Q: The target is alkyl hydroperoxide reductase subunit C/thiol specific antioxidant domain-containing protein, from Paenibacillus.

Target sequence: MNLPFKKMNYRPSVLQVGELLPNVLIHEKTTYLYDFIKDEYLMILLLSVSCRSCESALESLVEFSKEHTDANVLILIDAPEREKELLETIFKSYQICSFSSEAMKEQLNTGTIPWLYSIDKEGFIIKSYVCGLDYYNLAIPPYFDYS

Starting minibinder: GETETFKNEDYELTITSDRDGDVVSLNVRIRSKNFIITITADAKDGFFEKYKVNVELLDPGASAAIKKEIEKEASEVFQELSILIAALMEELSQ

Modelled complex:
């Protein structure tokens, strides 16, 4: 694929396909990011309540979740405990963990929110894009089929 | 706002950017013979205030197999556009 902007000089502010997503500590001293991998993948959303478009990302995730209750999804969210608990009642099939936006930038090299990573069983990024409305099905197996 | 166009034999990319105080706005449009992708985004301090994506397929009569290949190409282009937009937002916010 010969994209006209590949020759542009720009500095990525997020991790890209083929890079290793760091296996960072999530919570409780012993829970690490890769501990959430199952069924050969993990879809990870990076969100914050300070991010207005994250509300739209969550609304579209509700619609996705109705058809994909068995998808392996981890939501990392910078939010007060009350908002996190509300999301847990909405997304009963998905894992939701507190993670500060500062840690997203420092530990996951992700300076832009909302963001989505999909990783394989070894932690290599296979999808990396701004999460929202119509594109969550691209981040789950089969990652190249959707409808 | 500023508009830049990048073109090769397969794609035409148009980037329109604007800055109003602390808010950076981008409209990014890429056209091929098979699809148009338009992304409109506003950001402040690394957080998207607004992010919208539109994908228009340009060959409604394509077979199911051809349509699947077009959608695969569009998804790959969307992924690369997302990374470009994140980088541009970071640069323009400085």
């Amino acid at each position: 694929m010969n994209l006209p902007f590949k020759k542009m000089n720009y500095r990525p502010s997020v991790l890209q396909v083929g890079e290793l997503l760091p296996n960072v500590l999530i919570h409780e001293k012993t829970t690490y990011l890769y501990d959430f991998i199952k069924d050969e993948y993990l879809m990870i959303l990076l969100l914050s309540v300070s991010c207005r478009s994250c509300e739209s990302a969550l609304e579209s995730l509700v619609e996705f979740s109705k058809e994909h209750t068995d998808a392996n999804v981890l939501i990392l969210i910078d939010a007060p405990e009350r908002e996190k608990e509300l999301l847990e009642t909405i997304f009963k099939s998905y894992q939701i963990c507190s993670f500060s936006s500062e840690a997203m930038k420092e530990q996951l090299n992700t300076g832009t929110i909302p963001w989505l990573y999909s990783i394989d069983k070894e932690g290599f990024i296979i999808k990396s894009y701004v999460c929202g409305l119509d594109y969550y099905n691209l981040a789950i197996p089969p990652y190249f089929d959707y409808s | 706002g500023e508009t830049e166009t990048f073109k090769n034999e397969d794609y035409e990319l148009t980037i329109t950017s604007d800055r109003d105080g602390d808010v950076v706005s981008l409209n990014v449009r890429i056209r091929s013979k098979n699809f148009i992708i338009t992304i409109t985004a506003d950001a402040k301090d690394g957080f998207f205030e607004k992010y919208k994506v539109n994908v228009e397929l340009l060959d409604p009569g394509a077979s199911a197999a051809i349509k699947k290949e077009i959608e695969k190409e569009a998804s790959e282009v969307f992924q690369e556009l997302s990374i470009l937009i994140a980088a541009l937002m970071e640069e323009l916010s400085q």

All structures and binding effects here come from prediction, not laboratory measurement.

Is the binder mutation F78→W an upgrade over the starting design?

A: No, it's predicted to be a large downgrade. F78, on the binder's helix, rests against the target's Y129 and Y135. The variant has no reliable docking position, perhaps because tryptophan's double ring is too bulky there.

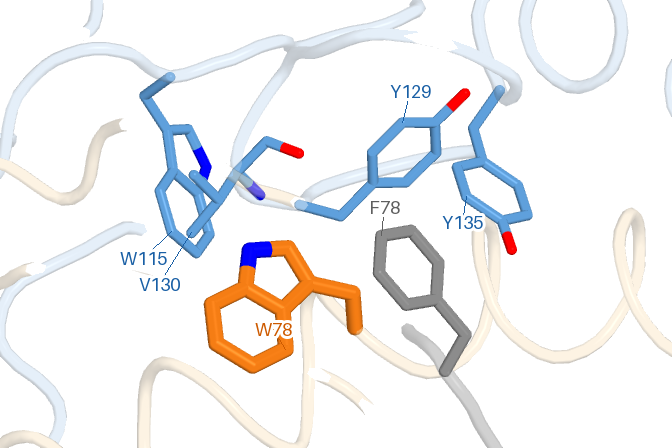
F78→W overlaid on the earlier pose near target Y129 and Y135, with the old side chain gray, the new orange and target residues blue. Only one of the repeated predictions is pictured each time, with dashes for its possible hydrogen bonds; a bond that most other predictions lack is treated as absent in the text.

Q: If Y51→F were made, would binding suffer?

A: No, predicted binding improves, and the mutation is carried forward. This binder strand position keeps its contact with target V130 and adds L133. Shedding the hydroxyl probably suits those greasy neighbors.

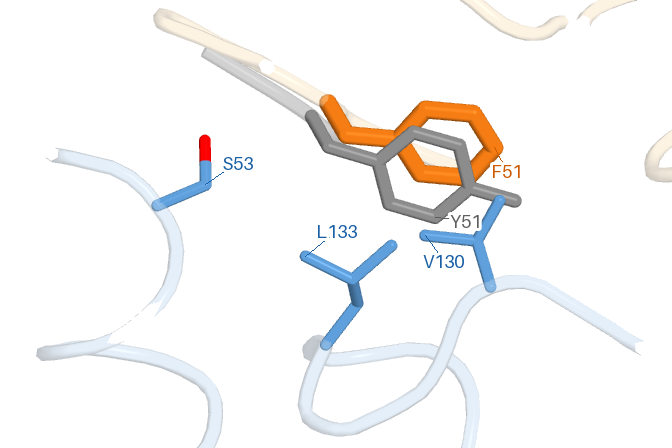
Y51→F beside target S53, V130 and L133.

Q: Suppose someone swapped in F51→M/S82→I. Would that be an upgrade?

A: No, a steep predicted downgrade, with no dependable complex. Methionine replaces the ring against target V130 and L133, while branched isoleucine may crowd the serine's place beside W115 and Y129. Either could be responsible.

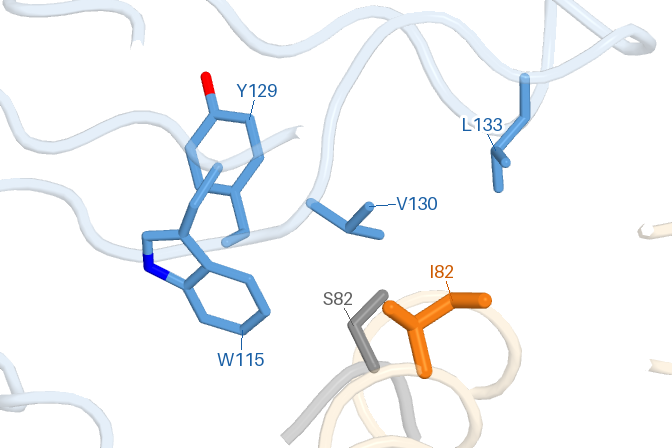
S82→I among target W115, Y129, V130 and L133.

Q: Hypothetically, would D10→Q/L84→R make binding worse or better?

A: Much worse in the prediction, which finds no convincing fit. The binder's loop residue D10 only grazes target N2, but its helical L84 nestles against target F5, M8 and Y10. A charge in that hydrophobic patch is the likelier, though unproven, cause.

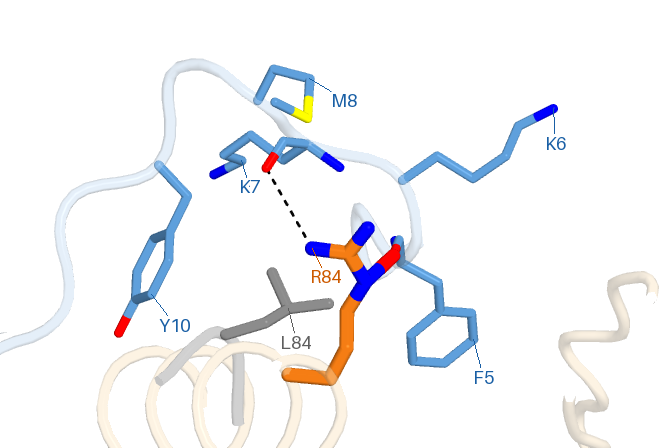
L84→R near target F5, M8 and Y10.

Q: Is S82→L/E90→Q an upgrade over the best design so far?

A: No, it's a major predicted downgrade, leaving the binder's placement uncertain. Leucine adds bulk beside target W115 and Y129, and glutamine removes the charge that pairs E90 with target K105. The two effects can't be separated.

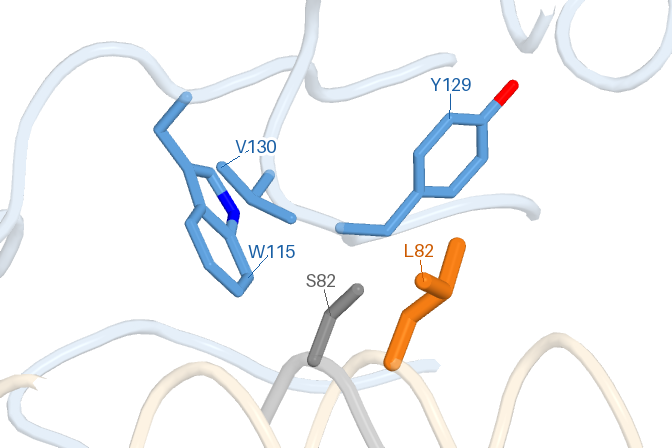
S82→L beside target W115, Y129 and V130.

Q: Would binding suffer with F78→L/I83→L?

A: Yes, modelled binding suffers badly. Binder position 78 keeps target Y135 but loses Y129, while 83 trades target V14 for P12. Binder G46 also loses its backbone hydrogen bond to target I113, so the reshaped helix face may unsettle distant contacts.

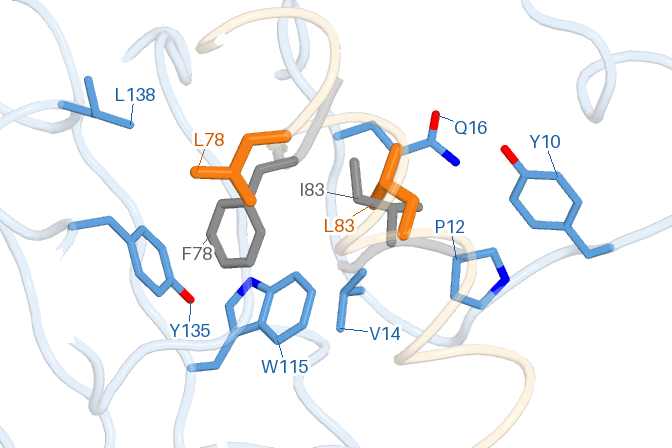
F78→L/I83→L with target P12, V14, Q16, W115 and Y135.

Q: Suppose A86→G/A87→K went in. An upgrade?

A: No, a large downgrade is predicted, and the binder shifts. A86's backbone hydrogen bond to target S13 and its packing on W115 vanish. Position 87 leaves target Y10 and merely brushes P4. Glycine may loosen the helix, or lysine may be too long.

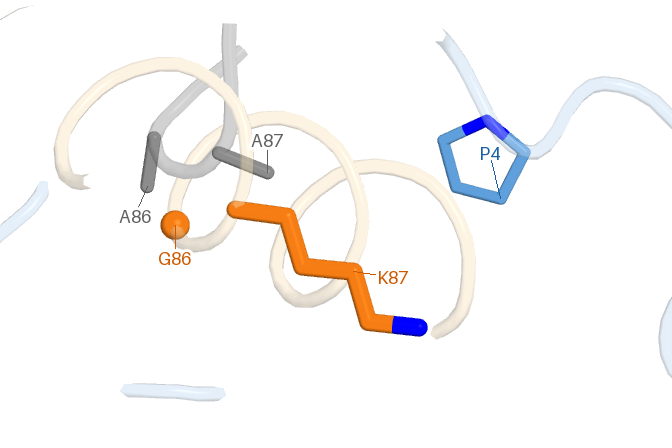
A86→G/A87→K near target P4, with the old binder overlaid on the new pose.

Q: Would F78→Y make this binder worse or better?

A: Much worse, according to the prediction. Only a hydroxyl is added to the ring contacting target Y129 and Y135, yet no trustworthy pose emerges. The contacts don't explain why.

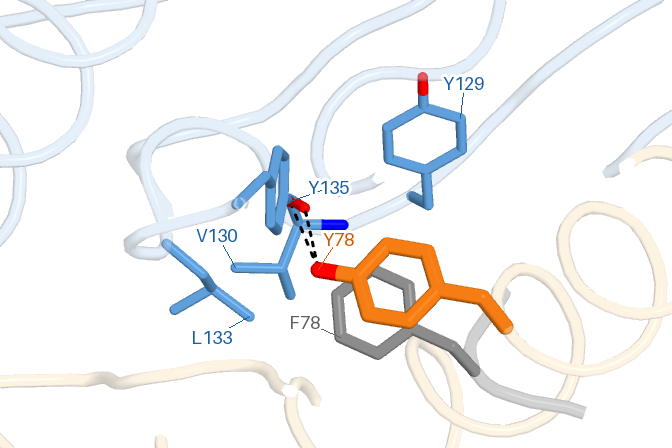
F78→Y among target Y129, V130, L133 and Y135.

Q: Is I15→Q/F78→Y an upgrade?

A: No, it's a severe predicted downgrade. The tyrosine retains target Y129 and Y135 and hydrogen-bonds to V130's backbone. But binder strand position 15, now polar, loses target M8. The binder moves, breaking hydrogen bonds to target N2 and I113, and the new bonds apparently don't compensate.

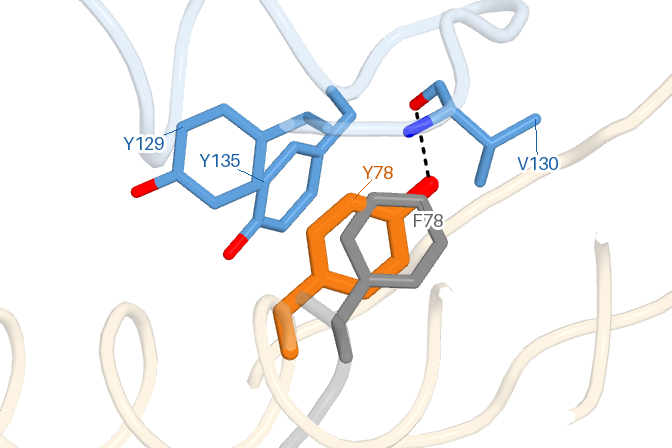
F78→Y beside target Y129, V130 and Y135.

Q: If K7→Q/F51→I were made, would binding suffer?

A: Yes, heavily, by prediction. Binder K7 has only a glancing contact with target P4 to lose. I51 keeps target V130 but exchanges L133 for S53 and P114, and the binder slides, losing contacts with target N2, P4 and M8. A flat ring may seat position 51 better, though this pair doesn't isolate that.

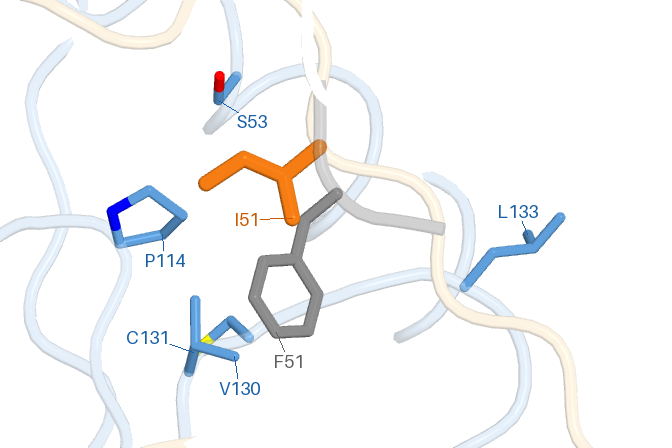
F51→I near target S53, P114, V130 and L133.

Q: Suppose someone tried N27→T/F48→W. Would that be an upgrade?

A: No, a predicted downgrade. Binder position 27 has no lasting target contact either way. W48 preserves the backbone hydrogen bonds to target S53 and I113 and the packing on T112, P114 and V130. Binder K50 loses a hydrogen bond to S53, but the contacts explain little else.

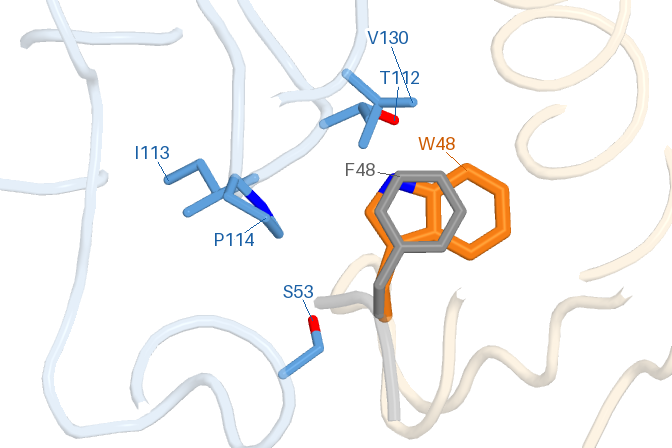
F48→W among target S53, T112, I113, P114 and V130.

Q: Hypothetically, is Y11→S/F78→E worse or better for binding?

A: Worse, as modelled. The binder's loop residue Y11 covers target M1 through P4, which little serine scarcely reaches. E78 hydrogen-bonds to target Y135 but gives up Y129. Losing either ring's broad surface could account for it.

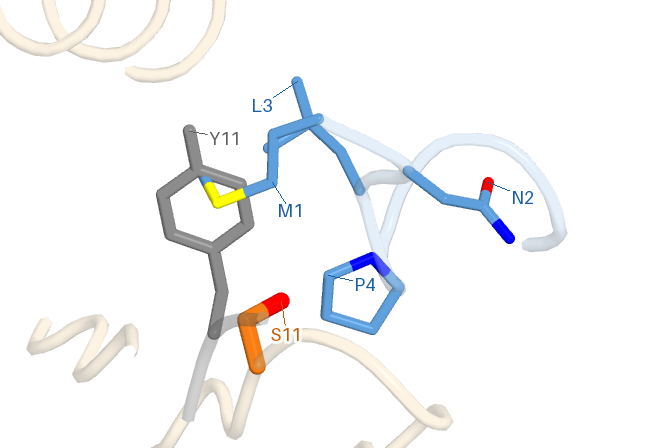
Y11→S beside target M1, N2, L3 and P4.

Q: Is E49→D/E80→W an upgrade over the best design so far?

A: No, it's a sharp predicted downgrade. On the binder's strand, the shorter D49 keeps the salt bridge to target R52 but no longer lies against it. On the helix, W80 still contacts target L3 and F5 but cannot form the salt bridge to K6. Both losses may matter.

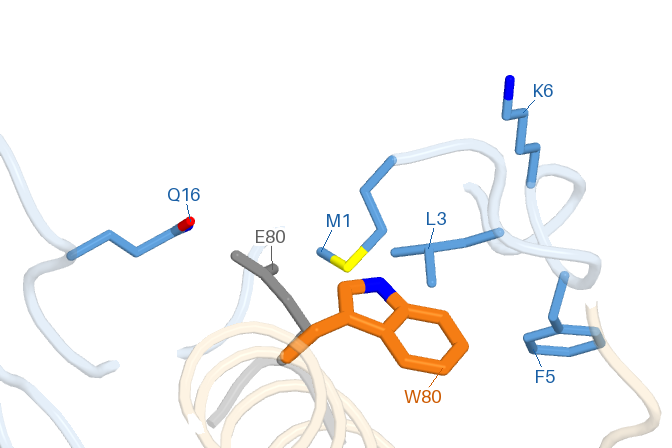
E80→W near target L3, F5 and K6.

Q: Would E49→Q/I83→Q cause binding to suffer?

A: No, binding is predicted to improve, and both mutations stay. Q49 trades the salt bridge for hydrogen bonds to the backbone of target S50 and R52. Q83 loses target V14, keeps Q16 and W115, and hydrogen-bonds to S128. Glutamine seems to offer both reach and a polar tip, though neither mutation can take sole credit.

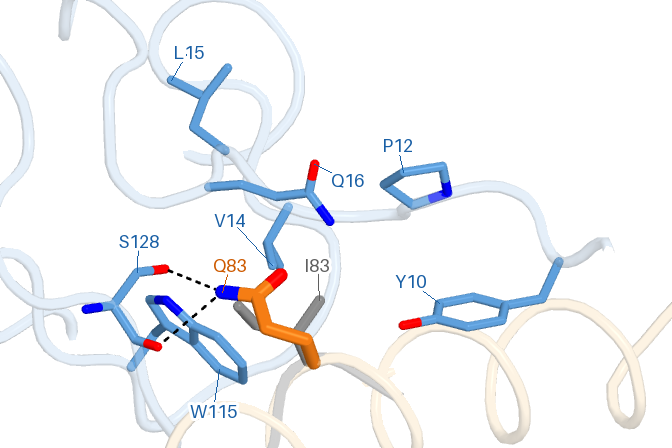
I83→Q among target V14, Q16, W115 and S128.

Q: Suppose S75→A/F78→Y came next. Would that be an upgrade?

A: Yes, a predicted upgrade, and both are kept. Where binder S75 only skims the target, the less polar A75 settles against target Y136 and I140. Y78 gives up target Y135, holds Y129 and hydrogen-bonds to V130's backbone. Since this tyrosine fares poorly in earlier variants, its value probably depends on A75, the two new glutamines, or both.

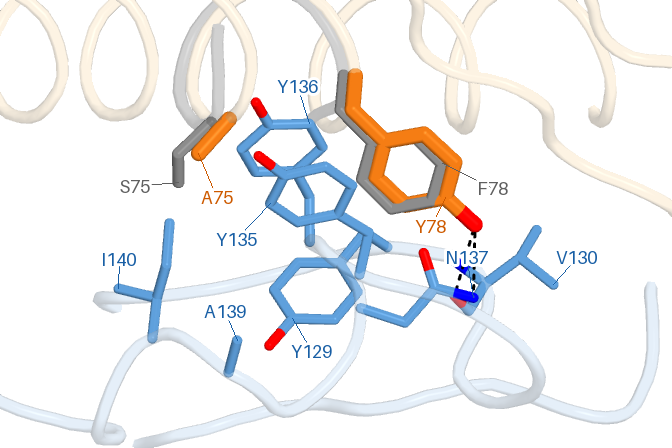
S75→A/F78→Y with target Y129, V130, Y135, Y136 and I140.

Q: Would V55→R/S82→Q make binding worse or better?

A: Far worse in the model, with no credible docking. Arginine brings charge to a binder strand position lying against target Y135 and Y136. S82, which now hydrogen-bonds to target V130's backbone, is again enlarged. That site looks cramped, but every change there comes with a second mutation.

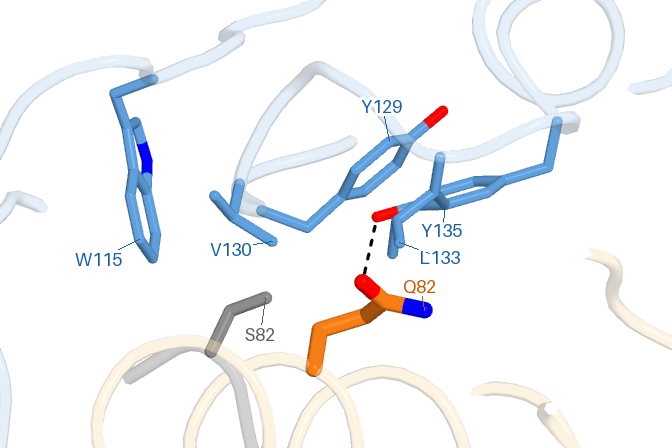
S82→Q beside target W115, Y129 and V130.

Q: Is V77→T an upgrade?

A: No, it's predicted to be a sideways move, and valine stays. Threonine, similarly shaped but more polar, keeps target M1 and loses L3. Binder Y11 replaces N8 in hydrogen-bonding to target N2, so nearby adjustments may offset the loss.

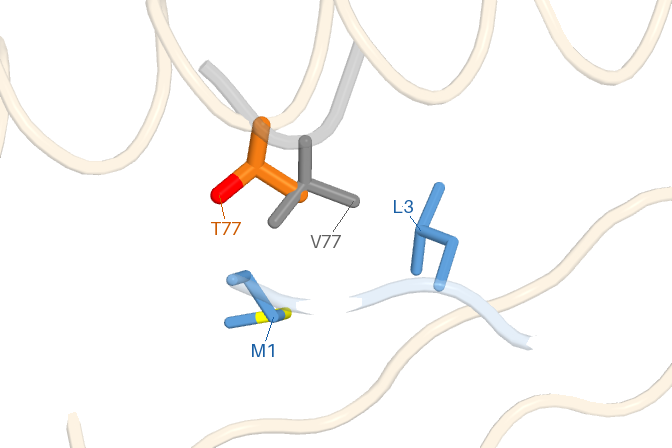
V77→T beside target M1 and L3.

Q: Which design comes out best overall?

A: The one carrying E49→Q/Y51→F/S75→A/F78→Y/I83→Q, with a confidently modelled interface and far better predicted binding than the start.

Its sequence: GETETFKNEDYELTITSDRDGDVVSLNVRIRSKNFIITITADAKDGFFQKFKVNVELLDPGASAAIKKEIEKEAAEVYQELSQLIAALMEELSQ

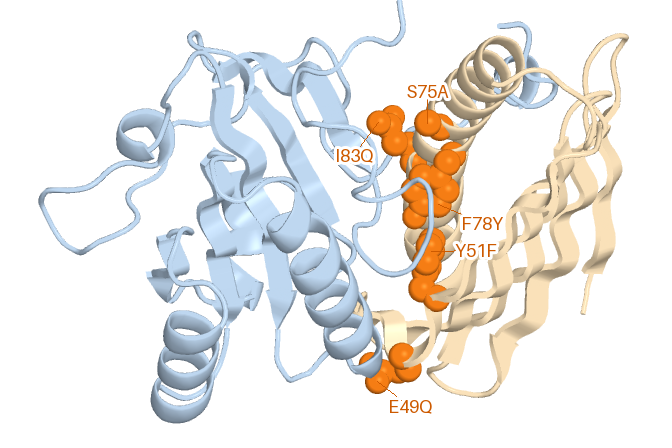
The final complex, target pale blue and binder pale orange, with side chains that differ from the start as orange spheres.

Q: What does this target want from a binder?

A: The predictions favor hydrophobic cover for the target's N-terminal stretch, supplied by binder F6, Y11, L13 and L84, with E80 pairing with target K6. They favor backbone hydrogen bonds from binder G46 and F48 to target I113, phenylalanine at 48 and 51 against target V130, and glutamines at 49 and 83 reaching target R52 and S128.

Along the binder's helix, they favor small residues at 75, 82, 86 and 87, and a single aromatic ring at 78 against target Y129, with tyrosine helpful only in the right company. They disfavor tryptophan at 78 and, less certainly because those mutations come in pairs, bulk at 82, arginine at 55 or 84, and losing the rings at 11 or 51.